The target is an ANTAR domain-containing protein from Pseudomonadota.

Target sequence: MANDAQERVAGRVQRSTSSLLRNLRTLRTMVFHPKDTDGEVLTEQLKRIGCQVILMWPPLPEIPDTVDVVFCAVRPDHAANQCGWMGPDPDVPIIALVNYENPTVLDAALQMGALTVLAAPVRSSGILSSLAVAKHLYEERREMRRRIDRLQQKLQSANDVSQAKAILVRTRNVSDEEAYRIIREQAMSKRVATEDIARSIIQADGVLSYVRK

Starting binder sequence: SRRGGGEDAEADRRRARIMRKLIDINFALFALLQRLRDAGDDPEAERRVEFLIDVINEIRRILAAM

The two are predicted to dock like this:
Amino acid sequence: MANDAQERVAGRVQRSTSSLLRNLRTLRTMVFHPKDTDGEVLTEQLKRIGCQVILMWPPLPEIPDTVDVVFCAVRPDHAANQCGWMGPDPDVPIIALVNYENPTVLDAALQMGALTVLAAPVRSSGILSSLAVAKHLYEERREMRRRIDRLQQKLQSANDVSQAKAILVRTRNVSDEEAYRIIREQAMSKRVATEDIARSIIQADGVLSYVRK
Amino acid sequence: SRRGGGEDAEADRRRARIMRKLIDINFALFALLQRLRDAGDDPEAERRVEFLIDVINEIRRILAAM
């Protein structure tokens, strides 16, 4: 009974690990690290895990959209270059590579936009953990950004409709309800969203106000 | 090494484009090599793809040094 339970747990853990390892074999990984023994060791460990790996130094200003994850060395003596994939909202999950963990190095990793840190000497378990955490946090951030963008779009649309109604009330001497009905009817007639009609009204009012002055 | 702003900027953009294409080719060759190894029935094709990867790595190294 106890032996059977331990076998079931071991089987579940092994299947979970195997699924993670299979996903790793499709990861396109860039490593930005100086071309030295440490960089080569890290690259070989990533290859041994199964990742597709390209080692380069210094960091490129741009990287292809096909890159799934970046490991980037934190070098305090390297002048910060403008890299389009770095910053507070990076386009790719970033894992910072550090030789030692002091506040200056960790602050540089945060400014780079790293989702996690991987300290030398690098071990396979540390790589797997950093990849899992970075991928998860990156996907959560992307989903949150999409939700925020949708909410901001909805707020802007509501504000545009409200502003357009006010313009119609003022310029056409109609009620608020009548102004909204006009906007909705125009939207249905032209087969566009109500916010499209609202923006047209706002633009037209801006032109007419300028000409009058 | 400033020859002129327009020529330097154009050369930098061209190098960046080439580098990105080489990286894309590298990953495509990695994927092909993995499929060939998984199938296991064409070791000559595996060697040819490994050679192409070595060539692309060398070209990237040369380009990065420019």

All structures and binding outcomes here are computer predictions, not measurements.

## Mutant 1: M19E and D24R

Computed for M19E with D24R: far weaker binding than the starting design, which remains the running best. Originally, binder Met19 lies against target Met56 and Leu60, while binder Asp24 touches target Pro64 and hydrogen-bonds to Thr66. The mutant cannot be placed reliably. A charge in a nonpolar patch and the loss of a hydrogen-bond acceptor are both plausible causes.

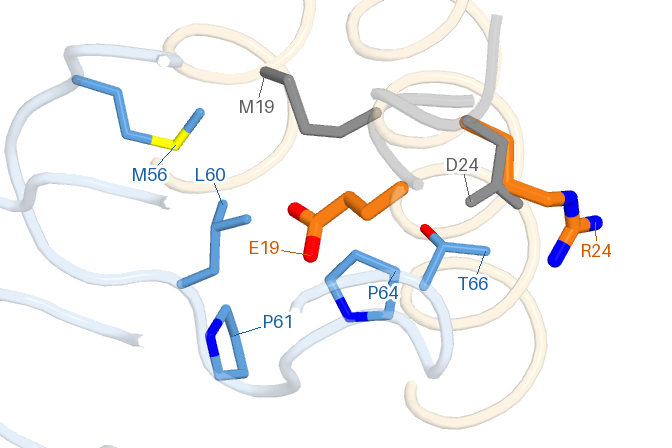
M19E and D24R, with old side chains in gray, new ones in orange, and target Met56, Leu60, Pro61, Pro64 and Thr66 in blue. Here and below, any dashes link polar atoms that lie close in one sampled model; the text goes by what most predictions agree on, which may be fewer bonds.

## Mutant 2: F27I and R60E

Carrying F27I and R60E, the binder is predicted to be greatly impaired in binding relative to the running best. Binder Phe27, on helix 1, rests on target strand residues Arg28, Gln52 and Ile54; binder Arg60, on helix 2, only grazes target Ile54, Leu55 and Met56. No dependable complex emerges. Losing the broad ring seems the likelier cause, though the two mutations are not separated.

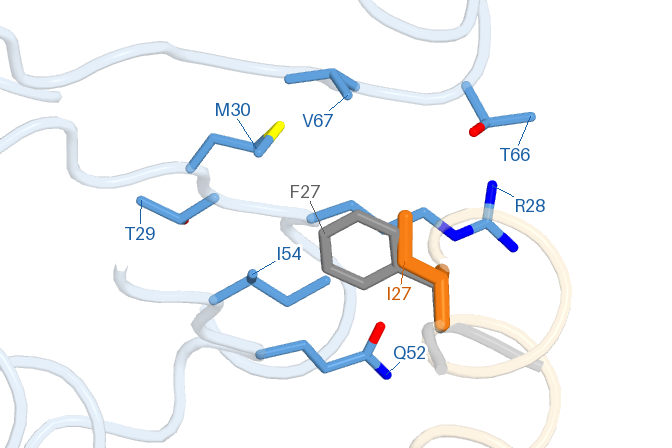
F27I overlaid on the earlier complex, near target Arg28, Gln52 and Ile54.

## Mutant 3: D24I and F30L

The D24I, F30L mutant is expected to bind the target far worse. Isoleucine cannot keep binder Asp24's hydrogen bond to target Thr66, and leucine replaces the binder ring lying on target Gln52. With the mutant's placement uncertain, neither change can be singled out.

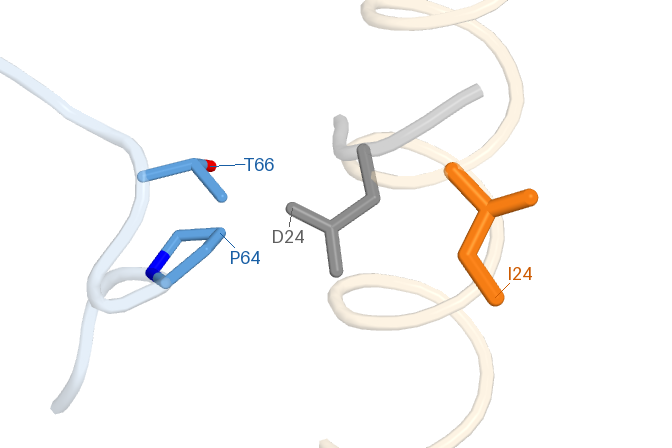
D24I overlaid on the earlier complex, beside target Pro64 and Thr66.

## Mutant 4: F27S

Computed for F27S: much weaker binding to the target. Serine is too small to cover the surface that binder Phe27 occupies across target Arg28, Gln52 and Ile54, and no convincing bound arrangement is found. As the mutation stands alone, it suggests that this packing anchors the interface.

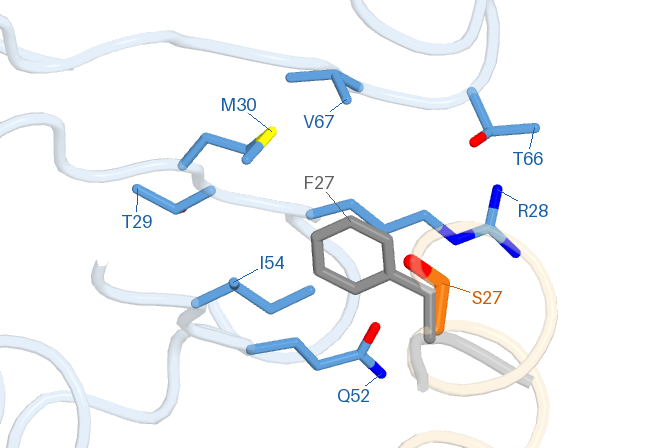
F27S superposed on the earlier complex, facing target Arg28, Gln52 and Ile54.

## Mutant 5: D38P

Carrying D38P, the binder is severely impaired in predicted binding. Binder Asp38 forms a salt bridge with Arg25 on a target helix, whereas the mutant has no well-defined position on the target. Proline removes the charge and may also distort helix 1, since it lacks a backbone amide hydrogen.

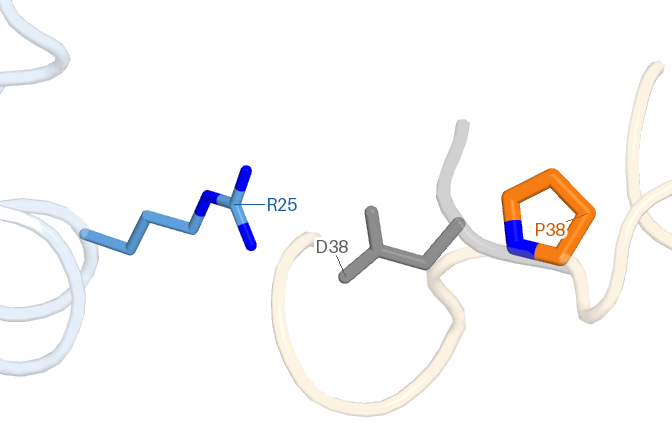
D38P beside target Arg25.

## Mutant 6: A11E

The A11E mutant is predicted to bind about as well as the running best and is not kept. Neither alanine nor glutamate at binder position 11 makes lasting contact with the target, which probably explains why the added charge is tolerated.

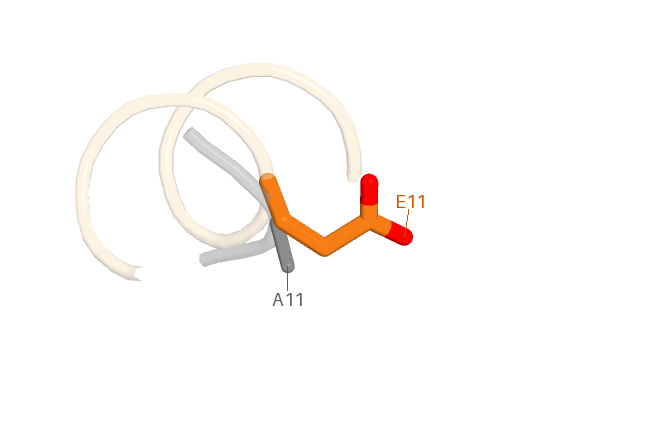
A11E, with no target residue near enough to draw.

## Mutant 7: F30H

Computed for F30H: weaker binding to the target. Binder Phe30 leans on target Gln52, but the histidine mutant cannot be positioned with confidence. Histidine keeps a flat ring while adding polarity, so this site may care more about nonpolar character than about the ring itself.

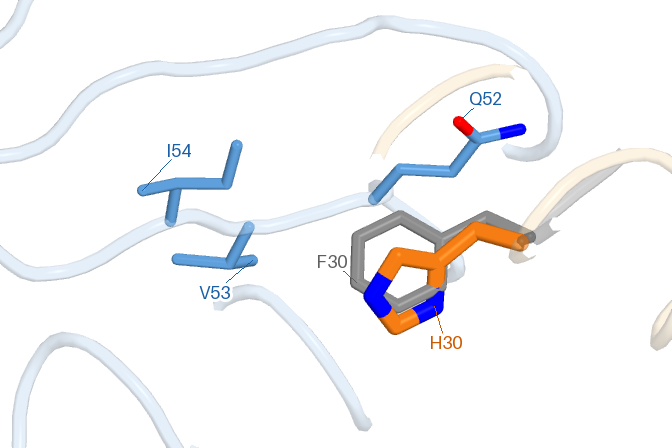
F30H near target Gln52, Val53 and Ile54.

## Mutant 8: A31L and R60M

Carrying A31L and R60M, the binder is essentially unchanged in modelled binding, and neither mutation is retained. Glancing contacts become fuller ones: binder Leu31 meets target Gln52, and binder Met60 meets target Met56.

The binder also shifts. Its Arg20 and Asp24 gain salt bridges to target Asp65 and Arg28 respectively, and its Phe27 reaches target Thr29. Meanwhile, binder Met19 leaves target Met56, binder Arg20 leaves target Glu62, and binder Ile23 leaves target Met30. Gains and losses appear to cancel.

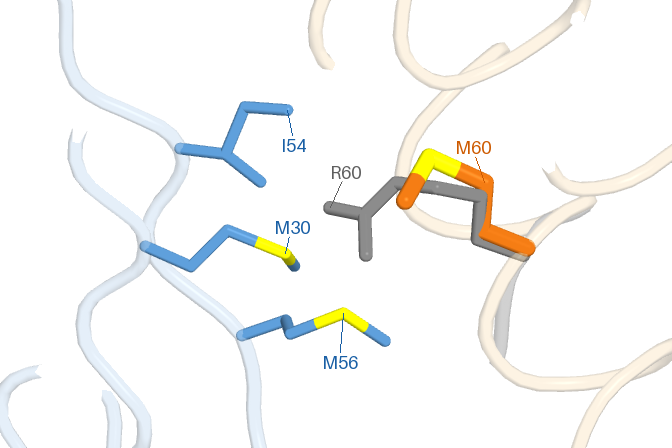
R60M near target Met30, Ile54 and Met56, with the old binder overlaid on the new arrangement.

## Mutant 9: F27D and Q34S

The F27D, Q34S mutant is predicted to bind far worse. Its interface is unresolved, but it trades binder Phe27's ring for a small charged group and shortens binder Gln34, which lies along target Arg25. Given F27S, the loss of the ring could be enough, and nearby target Arg28 does not seem to make aspartate a workable substitute.

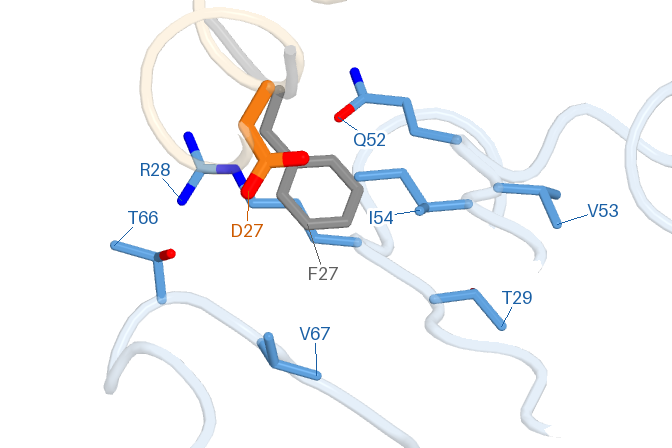
F27D overlaid on the earlier complex, near target Arg28, Gln52 and Ile54.

## Mutant 10: R20H and R61D

Computed for R20H with R61D: far tighter binding to the target. This mutant becomes the running best. Binder His20 keeps arginine's contacts with the target loop at Glu62, Ile63 and Pro64 and adds a hydrogen bond to the Glu62 backbone. On helix 2, binder Arg61 only brushes target Lys35, a like charge, whereas Asp61 forms a salt bridge with it.

Elsewhere, binder Phe30 gains target Val53 and Ile54, binder Arg60 settles against target Met56, and binder Asp24 loses its contact with target Pro64. Both new polar interactions plausibly help, though their shares are unknown.

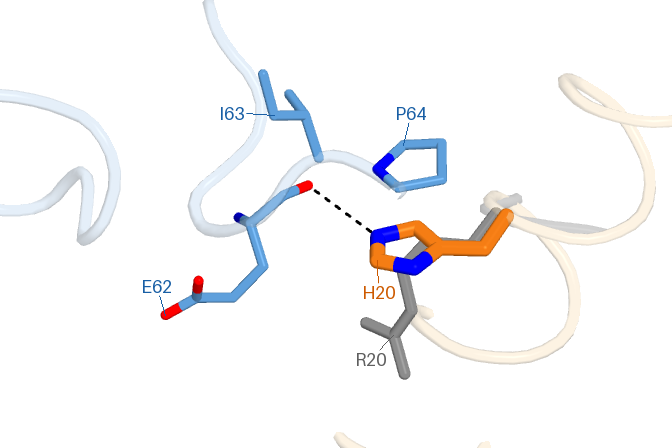
R20H beside target Glu62, Ile63 and Pro64.

## Mutant 11: N26K and D38S

Carrying N26K and D38S, the binder is impaired in predicted binding relative to the new running best. Binder Lys26 touches target Ile54 as asparagine does, but binder Ser38 gives up the salt bridge to target Arg25. Binder Met19 also loses target Met56, and binder Phe30 loses target Val53 and Ile54. The missing charge pair is a reasonable suspect, although lysine may contribute.

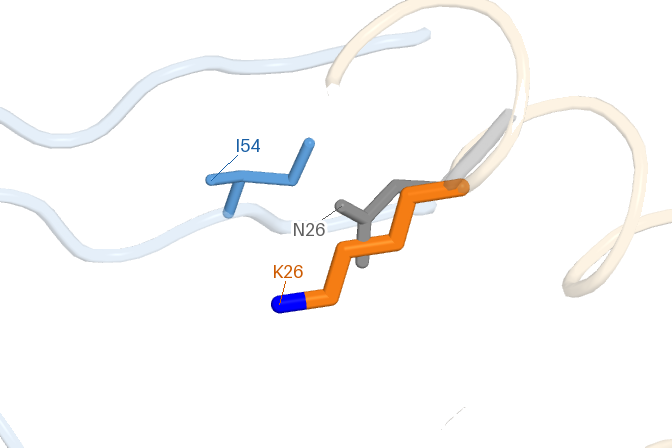
N26K next to target Ile54.

## Mutant 12: A16L

The A16L mutant is expected to bind the target better and becomes the running best. Binder Ala16 makes no persistent contact, while leucine reaches Pro61 and Glu62 in the target loop. This mutation alone accounts for the gain, probably by extending the packed face of helix 1 by a turn.

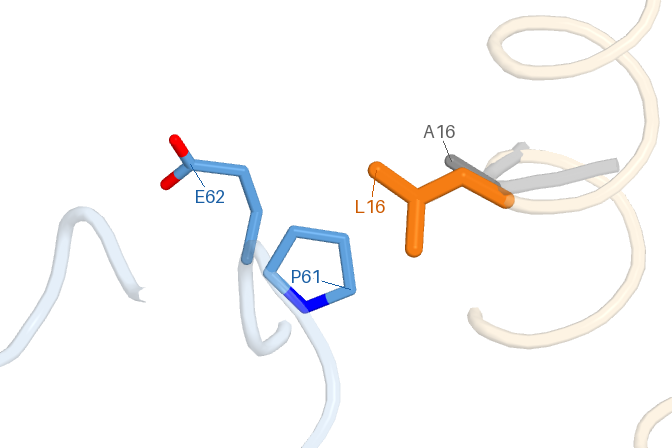
A16L beside target Pro61 and Glu62.

## Mutant 13: I23W and F27D

Computed for I23W with F27D: far weaker binding to the target. Binder Ile23 nestles among target Met30, Ile54 and Pro64, one helical turn from binder Phe27. The mutant yields no trustworthy complex. Tryptophan may crowd this site, but removing the ring at position 27 could explain the result by itself.

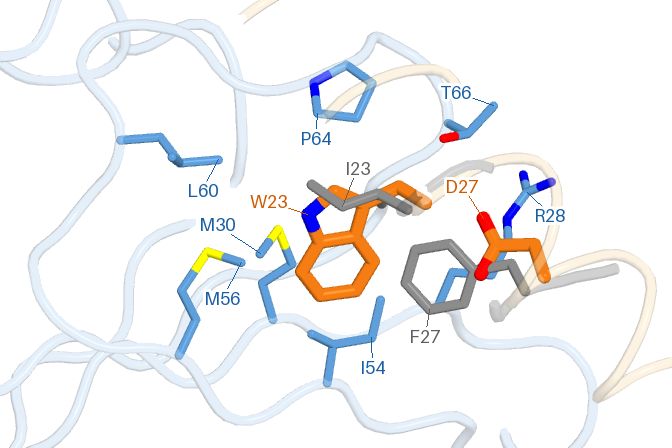
I23W and F27D overlaid on the earlier complex, near target Arg28, Met30, Ile54 and Pro64.

## Mutant 14: Q34Y and D38W

Carrying Q34Y and D38W, the binder is impaired in computed binding. In the running best, binder Gln34 hydrogen-bonds to the backbone of target Arg25, and binder Asp38 pairs with its charge. Binder Tyr34 instead lies over target Gly50, Cys51 and Gln52, bonding to the Cys51 backbone, while Trp38 finds no stable partner.

Binder Leu16 gains target Leu60 and binder Arg60 bonds to the target Leu55 backbone, but binder Phe30 loses target Ile54. The new contacts apparently do not repay the release of target Arg25.

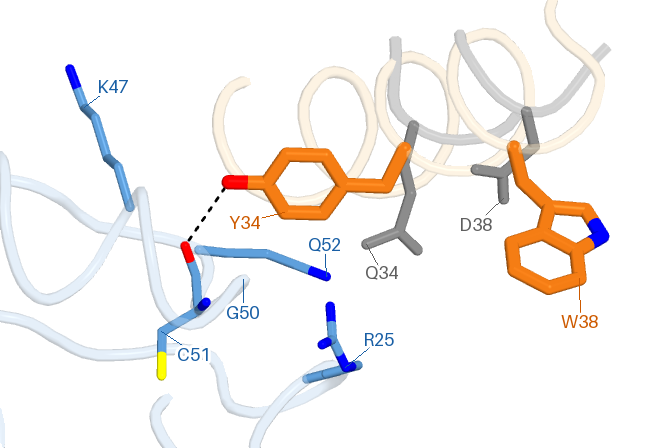
Q34Y and D38W with target Arg25, Lys47, Gly50, Cys51 and Gln52.

## Mutant 15: F30I and R60L

The F30I, R60L mutant is predicted to bind better and takes over as the running best. Binder Ile30 keeps target Gln52 while giving up Val53 and Ile54. Binder Leu60 sits against target Met56, replacing arginine's marginal contact with a nonpolar one.

Binder Leu16 now also reaches target Leu60, binder Ile23 reaches target Met56, and binder Phe27 reaches target Thr29. The pair may let helix 1 seat more closely, but neither mutation can be credited alone.

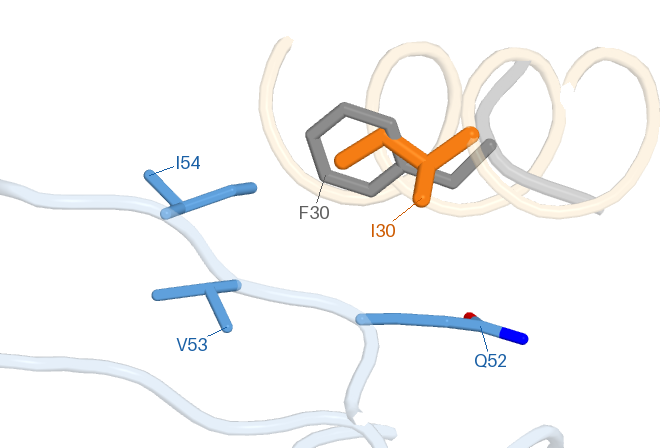
F30I near target Gln52, Val53 and Ile54.

## Mutant 16: M19Y and I30F

Computed for M19Y with I30F: much weaker binding to the target. Binder Tyr19 retains methionine's partners, target Met56 and Leu60, and binder Phe30 touches target Lys47 and Val53 as well as Gln52. Binder Leu60, however, loses target Met56. These contacts hardly explain so large a drop. Since earlier running bests tolerate Phe30, the rigid bulk of tyrosine is a possible cause.

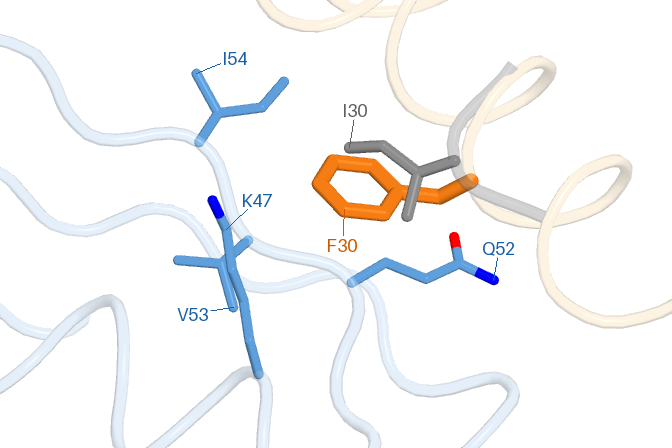
I30F with target Lys47, Gln52, Val53 and Ile54.

## Mutant 17: H20F and I23W

Carrying H20F and I23W, the binder is predicted to be greatly impaired in binding. Binder Phe20 covers the same loop as histidine but cannot hydrogen-bond to the target Glu62 backbone. Binder Trp23 keeps isoleucine's partners and adds target Leu60.

Farther along, binder Phe27 loses target Thr29 and Met30, and binder Gln34 loses its hydrogen bond to target Arg25. Tryptophan may be wedging the helix away, compounding the missing bond at position 20.

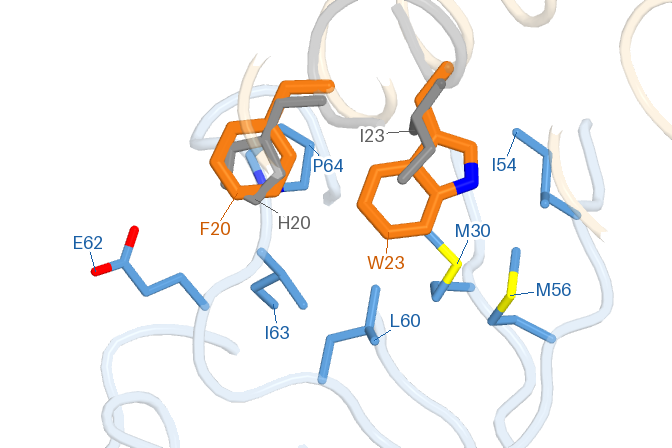
I23W and H20F near target Met30, Ile54, Met56, Leu60, Glu62, Ile63 and Pro64.

## Mutant 18: F27W

The F27W mutant is expected to bind about as well as the running best, so phenylalanine stays. Binder Trp27 retains target Arg28, Thr29, Gln52 and Ile54, exchanges Met30 for Val53, and hydrogen-bonds to Thr66. This surface seems to accept either large aromatic ring, with no clear net benefit from the extra bond.

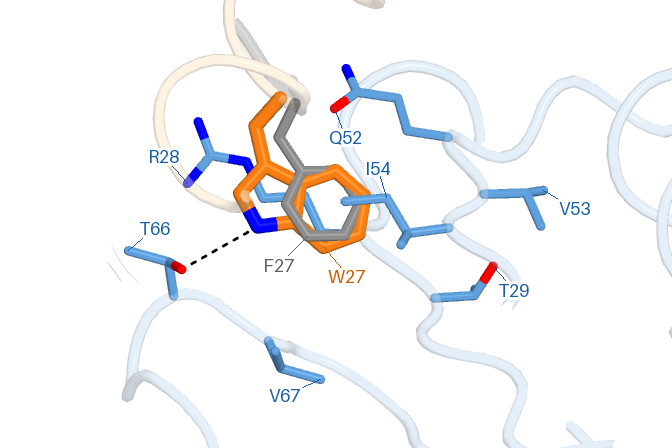
F27W among target Arg28, Thr29, Gln52, Val53, Ile54 and Thr66.

## The resulting design

The best design overall is mutant 15, which carries A16L, R20H, F30I, R60L and R61D. It is predicted to bind far better than the start, with a confidently modelled interface.

Final binder sequence: SRRGGGEDAEADRRRLRIMHKLIDINFALIALLQRLRDAGDDPEAERRVEFLIDVINEILDILAAM

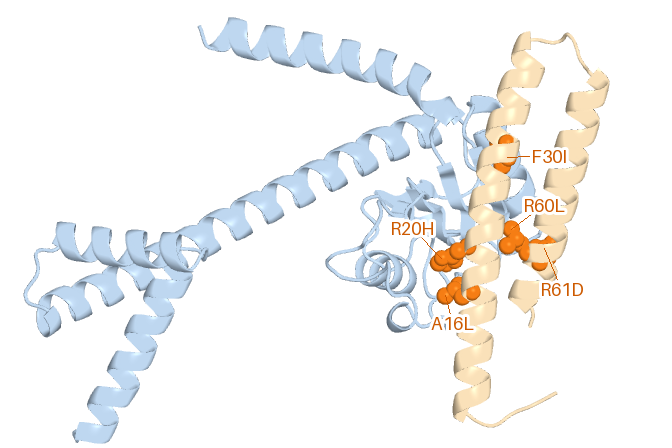
The whole final complex, with the target in pale blue, the binder in pale orange, and side chains that differ from the start as orange spheres.

## What this target wants

The predictions favor a largely nonpolar face on binder helix 1, laid across the target's strands and neighboring loop. Single mutations support a large aromatic at binder position 27, over target Arg28, Gln52 and Ile54, and leucine at 16, against the loop. Binder Met19, Ile23 and Ile30, with Leu60 from helix 2, complete the packing, though their support comes from paired mutations.

Around this core, the favored designs match polar partners: binder His20 with the target Glu62 backbone, binder Asp24 with target Thr66, binder Gln34 and Asp38 with target Arg25, and binder Asp61 with target Lys35.

In the binder, the predictions disfavor small polar or acidic residues at 27, histidine at 30 and proline at 38. Less certainly, they argue against glutamate or tyrosine at 19, tryptophan at 23, phenylalanine at 20, and giving up the aspartates at 24 and 38. Added contacts appear most useful when the core packing and its polar partners stay in place.